# Designing a minibinder against a Patellogastropoda L7Ae-family protein

Our target is the ribosomal protein L7Ae/L30e/S12e/Gadd45 domain-containing protein from Patellogastropoda.

Target sequence: MTLEEVCECNAMDANEKKFVNIGRVTAEIVWQSLEKGRLWCGGYELANLIKSTDNLMFCLLPEVPDSNVTASIEHTLIQAICWENNIRILRVNNRESLSKLLCGRHRKKNKNENSQKVSCVLLEYPHGKLSTEESEVYDFYKWIKVTGQSSSRIIQLPV

Starting binder: DEIDERARRLESYLKRLLKDMKLFKREAKNDGGGGDPEEIKKIIKFVEKFLDHLDERIDRLLEKVEKKGLVDSERIKKIKDIEKELLKLIKQ

Predicted structure:
């Protein structure tokens, strides 16, 4: 193994190491967006938002089992809307984890939402500069796109 | 190029949607109409809203294809046929 080959291996490791905590960083930008009023939930809400804004930075799209036809339809529609409107899709592990993330830290009684099927989470651009965490998620998104991992890389949200 | 890629992508997710909607309708009938009526209405409303969003896009693709000839007109015709089939499923 040459010095050049060792350097190439380290570059690959550096990227994997850089994003080892992406699940926690993603949870942080969700909480930041909630606090600032820049978070929306649901595919139907997405369909409404694209008529009035082009300010959506990310869509967190949870994986759903193939056996759940209703969830599969929602998943397909959300993907299609995002692709047509250039909204960045970040695949996350499941709806339950995404829902727990919205409830656990921010609100002790989010039961008023009642619409508990979190089919997706939409994050708007901040009014100013991206936070450090937002920049890291954006770099992660670019990395998975450039390396062809967009369809295979699923973010594991902390539970 | 960009127009062809968008037409390919549109056809792809419309085909998936049609397959899932056919299965959704079949399962609703096999349960003897036992599915949650409110959830069924919600899905149908979402599909309807999505198709409304796409009407304008499909018309613009047809115009560009006719003027430039960059995208196979058969693909755009197939996209319109799938949209019509989805509309029929929603009205059932």

All the structures and binding outcomes here are computed predictions, not measurements.

## Trial 1: R9F, F24Q

We begin with R9F and F24Q in the binder's first helix, and get a predicted loss. Position 9 touches target W83 either way. Glutamine 24 keeps target I73 and adds V69, but it offers these greasy side chains a polar amide in place of a ring, which may be the cost.

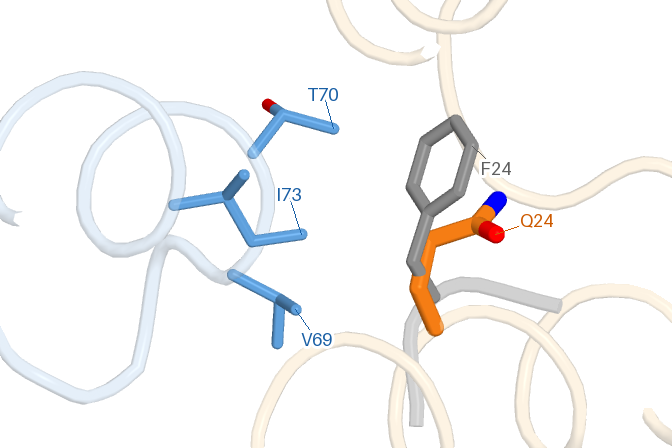
F24Q beside target V69, T70 and I73, with the old side chain gray, the new one orange and target residues blue. Each close-up shows one of several predicted models, with close polar atoms joined by dashes; the text goes by what most predictions agree on, which may be fewer bonds.

## Trial 2: R9K, D20N, E27N

Back on the starting design, R9K, D20N and E27N leave the prediction about level. Lysine 9 still meets target W83, and position 27 still only grazes target V69. Asparagine 20 stays against target I73 but drops the hydrogen bond to S72, so that bond seems dispensable here.

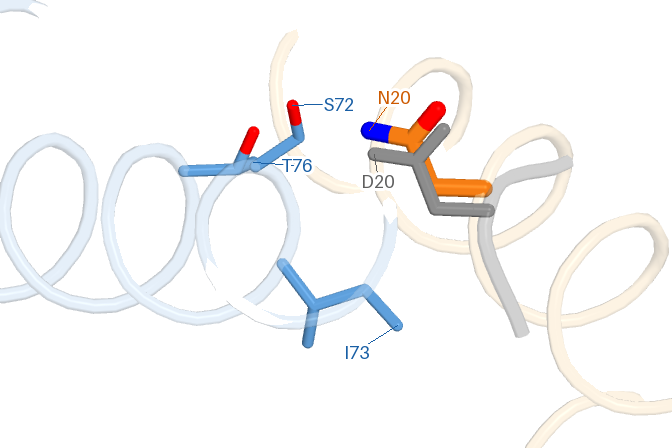
D20N near target S72, I73 and T76.

## Trial 3: D20V, E39D

With D20V and E39D, the design is far less likely to bind, by the model. Valine touches target S72 and I73, but its side chain cannot hydrogen-bond. In the second helix, the shorter D39 keeps the salt bridge to target K117 and loses T70. Either mutation could be responsible.

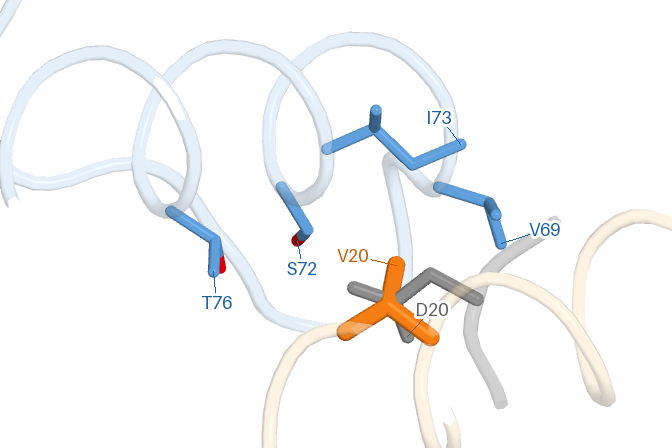
D20V among target V69, S72, I73 and T76.

## Trial 4: R9T, K42R

Now take R9T and K42R: a predicted gain. Lysine 42 has no steady partner, whereas arginine forms a salt bridge with target E74. Threonine 9 stays on target W83, which binder L10 now reaches too. Binder E39, meanwhile, trades its bridge to target K117 for a hydrogen bond to T70. The new charge pair is a plausible cause, though we cannot separate the mutations. Both go into the running best.

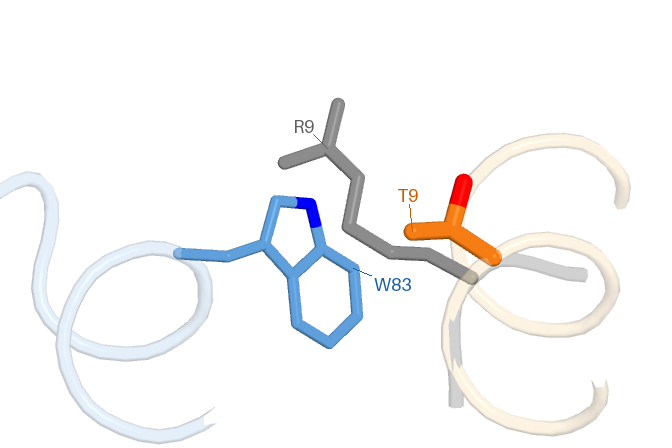
R9T next to target W83.

## Trial 5: D20Q, F46L, R57L

D20Q, F46L and R57L make the design more likely to bind, by the model. Glutamine, longer than aspartate, hydrogen-bonds to target T76 and the backbone of S72. Leucine 46 keeps target Y44 and E74 while giving up G43, L77, I78 and I81. Binder F50 now reaches Y44, perhaps because its smaller neighbor leaves room.

Leucine 57 still touches target E84, without the salt bridge, and binder H53 gains a hydrogen bond to that glutamate. No single mutation can take the credit, and all three join the running best.

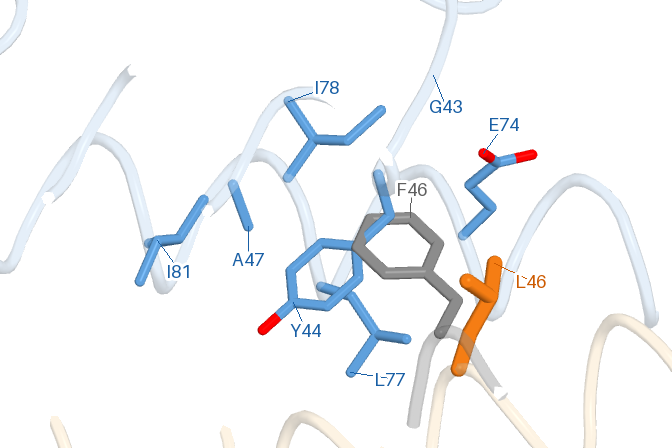
F46L with target G43, Y44, A47, E74, L77, I78 and I81.

## Trial 6: I43L, H53R

Pairing I43L with H53R gives a predicted loss. Leucine 43 adds target E74 to its contacts with T70 and I73, while arginine 53 bridges to target E84 and hydrogen-bonds to N85. But consider the neighbors: binder R42 loses its bridge to E74, and L46 and F50 both leave target Y44. Those losses may outweigh the additions.

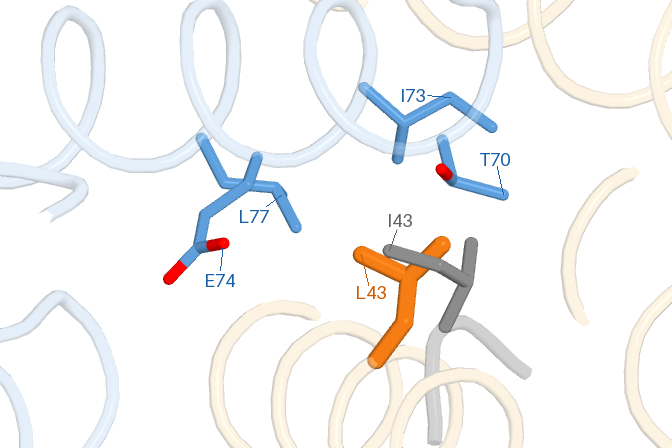
I43L beside target T70, I73, E74 and L77.

## Trial 7: L18K, G33L, I43L

L18K, G33L and I43L bring a large predicted loss. Leucine 43 again reaches target E74, as binder R42 loses its bridge there and F50 leaves target Y44. Positions 18 and 33 have no steady target contact, before or after. Charging a helix leucine or replacing a flexible loop glycine might disturb the binder's own fold.

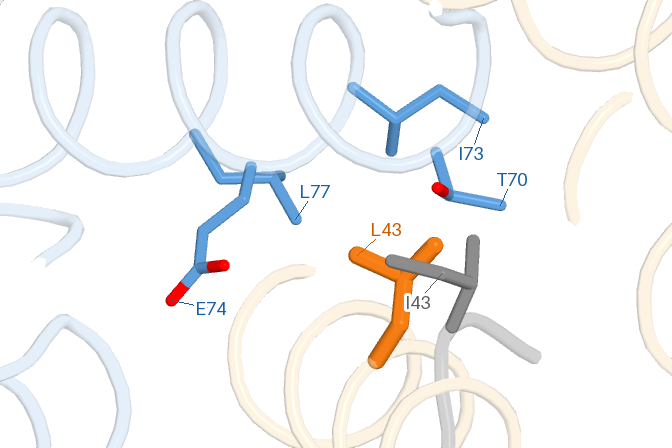
Target T70, I73, E74 and L77 around I43L.

## Trial 8: R6D, I43L

By the model, binding is less likely with R6D and I43L. Position 6 reverses its charge yet stays on target W83, and leucine 43 adds target E74. This time binder R42 keeps its bridge, so breaking it cannot explain every I43L result. Binder F50 still loses target Y44, and R16 loses its hydrogen bond to target Q79.

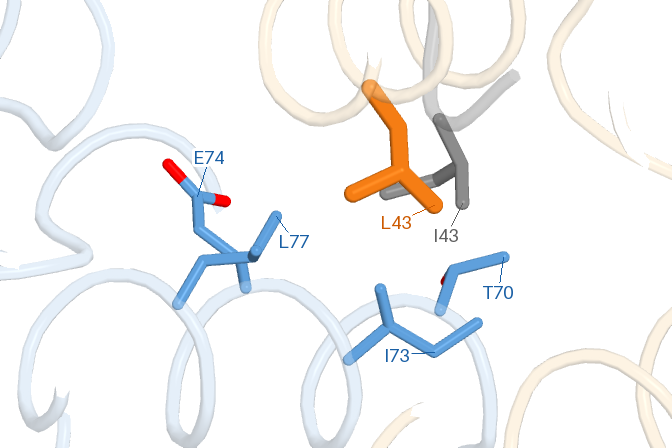
I43L shown with target T70, I73, E74 and L77.

## Trial 9: L10I, S12G, I43L

For L10I, S12G and I43L, the predicted loss is large. Isoleucine 10, branched nearer the backbone, loses leucine's contact with target W83. Position 12 has no steady partner, but glycine may loosen the helix. Leucine 43 once more meets target E74, while binder R42 loses that bridge and L46 leaves target Y44.

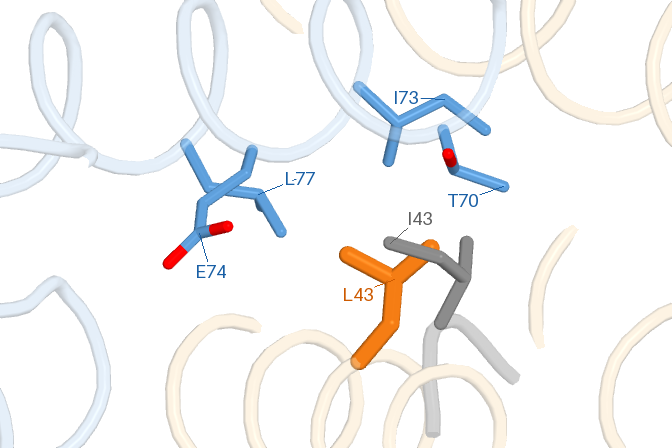
Binder mutation I43L near target T70, I73, E74 and L77.

## Trial 10: T9E, I43Y, F50W

T9E, I43Y and F50W leave the design far less likely to bind, by the model. Positions 9 and 43 keep their partners. Tryptophan 50 holds target L77 and A80 but exchanges Y44 for I81, and binder R16 and R60 lose their polar links to target Q79 and E84. Perhaps the bulkier rings shift how the helices sit.

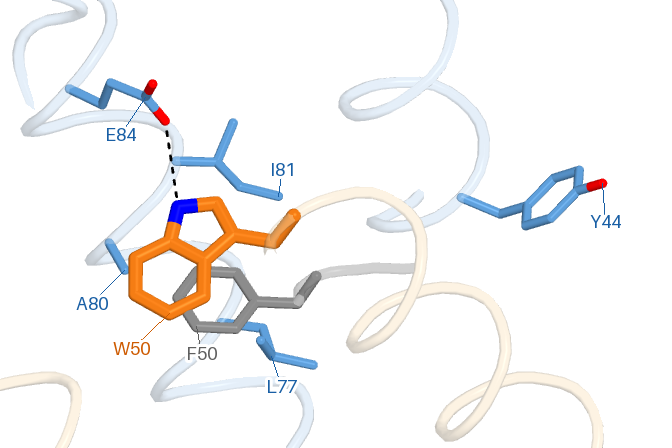
F50W among target Y44, L77, A80, I81 and E84.

## Trial 11: R6D, L10F

R6D with L10F comes out as a predicted loss. Both positions still touch target W83, and binder H53 fits less closely against target E84, so the contacts explain little. As in trial 8, an aspartate near the acidic E84 might be unwelcome.

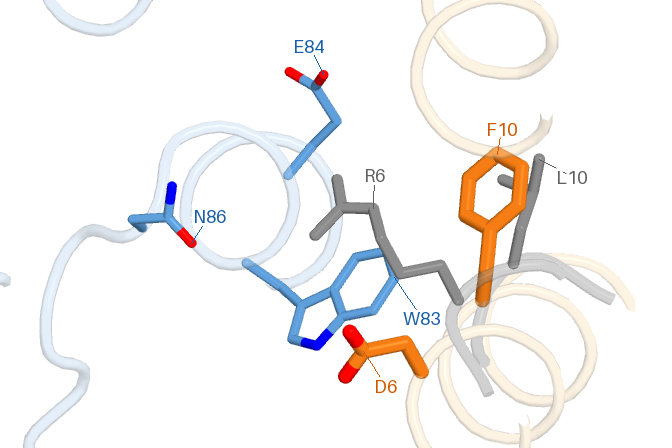
R6D and L10F near target W83, E84 and N86.

## Trial 12: T9S, L23I, F24Y

Next come T9S, L23I and F24Y, and the model makes binding less likely. Each keeps its target partners: W83 for position 9, V69 for 23, and T70 and I73 for 24. Elsewhere, binder H53 lets go of target E84, hydrogen bond included. The contacts do not tell us why such conservative swaps would do that.

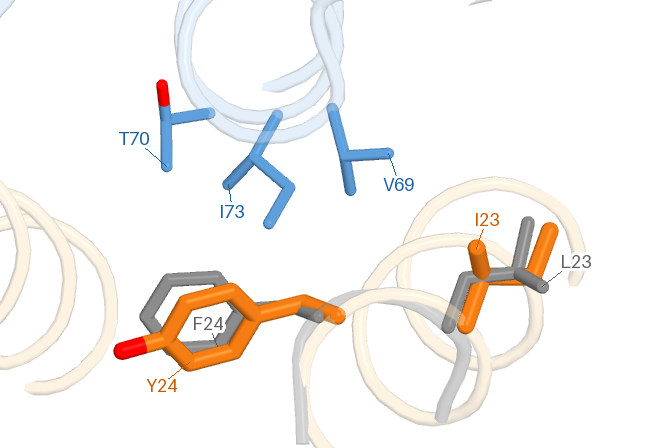
F24Y and L23I beside target V69, T70 and I73.

## Trial 13: I43L, L46W, K77R

I43L, L46W and K77R add up to a predicted loss. Leucine 43 keeps the same partners, and binder position 77, in the third helix, has no steady contact. Tryptophan 46 gains target G43, L77, I78 and I81, yet both it and binder F50 lose target Y44. Notice that touching more residues need not improve the prediction.

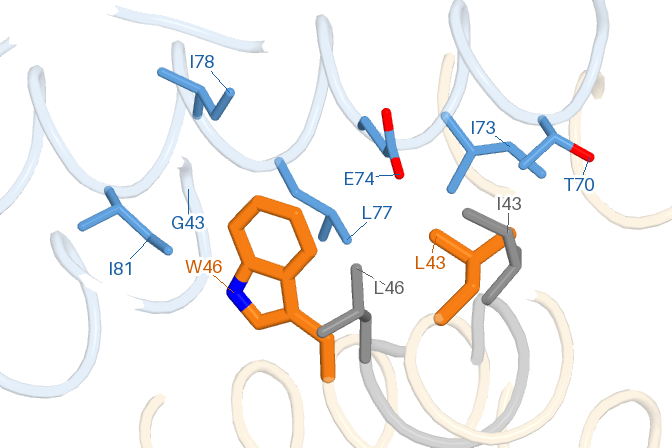
L46W and I43L with target G43, T70, I73, E74, L77, I78 and I81.

## Trial 14: L10Y, L17H

With L10Y and L17H, we see a large predicted loss. Tyrosine 10 keeps target W83 and adds a hydrogen bond to E84, while binder H53 loses its own. Histidine 17 adds target T76, but sets a polar ring against target L77, where leucine is probably the better match. Binder M21 also leaves target I73.

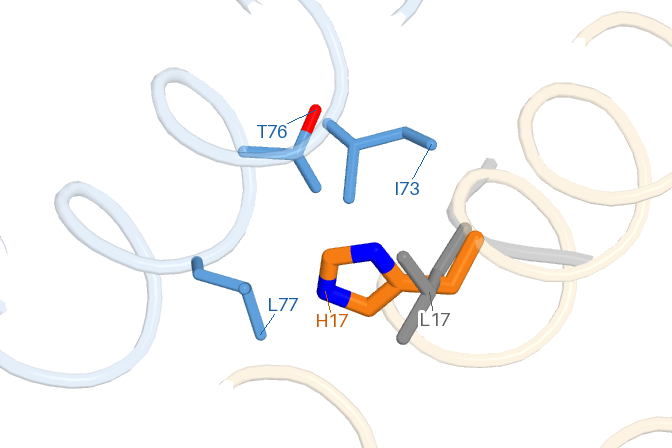
L17H next to target I73, T76 and L77.

## Trial 15: Q20H, F24K, V47L

Q20H, F24K and V47L make binding far less likely, by the model. Histidine 20 lacks glutamine's hydrogen bonds to target S72 and T76. Lysine 24 hydrogen-bonds to target T70 but abandons I73. Leucine 47 settles against target L77, which valine only brushes, while binder L46 and F50 leave target Y44. Lost hydrogen bonds and lost hydrophobic cover could both contribute.

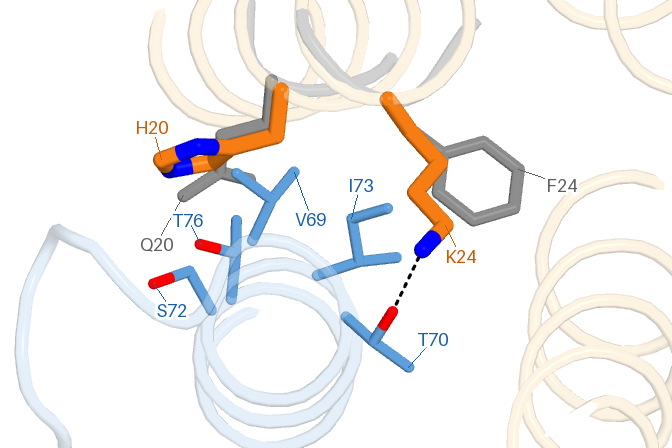
Q20H and F24K among target V69, T70, S72, I73 and T76.

## Trial 16: E27Y, F50L

E27Y and F50L produce a large predicted loss. Position 27 goes from grazing target V69 to no steady contact. Leucine 50 keeps target L77 and gains I81, but loses Y44 and A80. That makes F50L the likelier cause, and together with trial 10 it suggests that phenylalanine's size suits this spot.

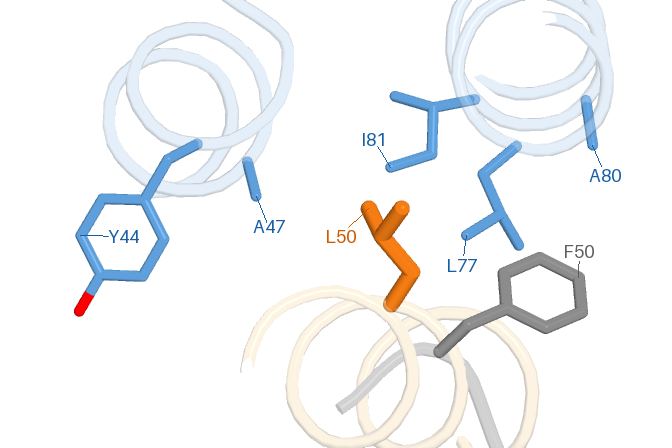
F50L with target Y44, A47, L77, A80 and I81.

## Trial 17: R6I, T9M

After R6I and T9M, the design is about as likely to bind, by the model, so the running best stands. Both positions touch target W83 before and after. Making them hydrophobic appears to buy nothing.

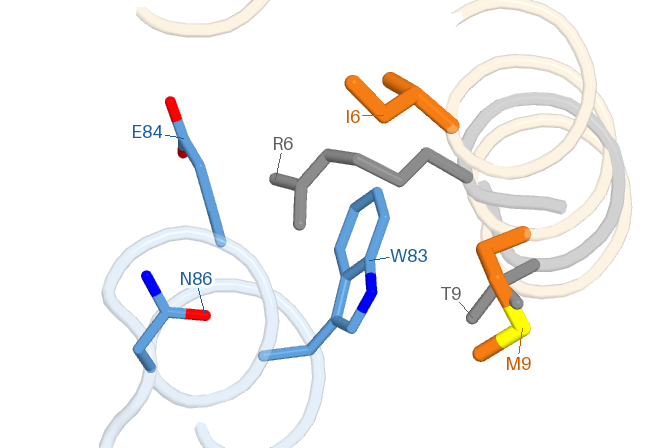
R6I and T9M beside target W83, E84 and N86.

## What the predictions favor

The overall best comes from trial 5. It carries R9T, D20Q, K42R, F46L and R57L, for a large predicted gain over the start.

Final binder: DEIDERARTLESYLKRLLKQMKLFKREAKNDGGGGDPEEIKRIIKLVEKFLDHLDELIDRLLEKVEKKGLVDSERIKKIKDIEKELLKLIKQ

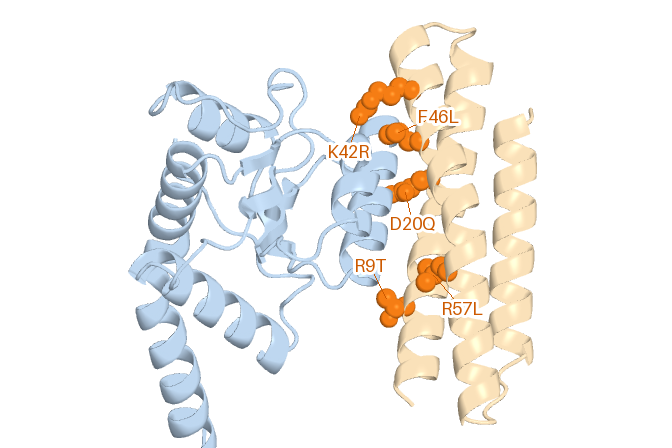
The whole final complex, with the target pale blue, the binder pale orange and side chains that differ from the start as orange spheres.

So what does this target want? Since the mutations always come in groups, our answer is an inference. The predictions favor a hydrophobic center: binder L17 on target L77, binder M21, F24 and I43 around target I73, and binder L46 and F50 on target Y44. Binder L10 and Y13 cover target W83, while position 9 accepts several side chains.

Around that center, they favor polar partners with enough reach: glutamine 20 for target S72 and T76, arginine 16 for Q79, arginine 42 for E45 and E74, and histidine 53 and arginine 60 for E84.

They disfavor designs with polar replacements at binder positions 17 or 24, aspartate at 6, substitutes for L10 or I43, or a larger or smaller residue at 50. And they repeatedly disfavor new contacts that come at the expense of the hold of L46 and F50 on target Y44.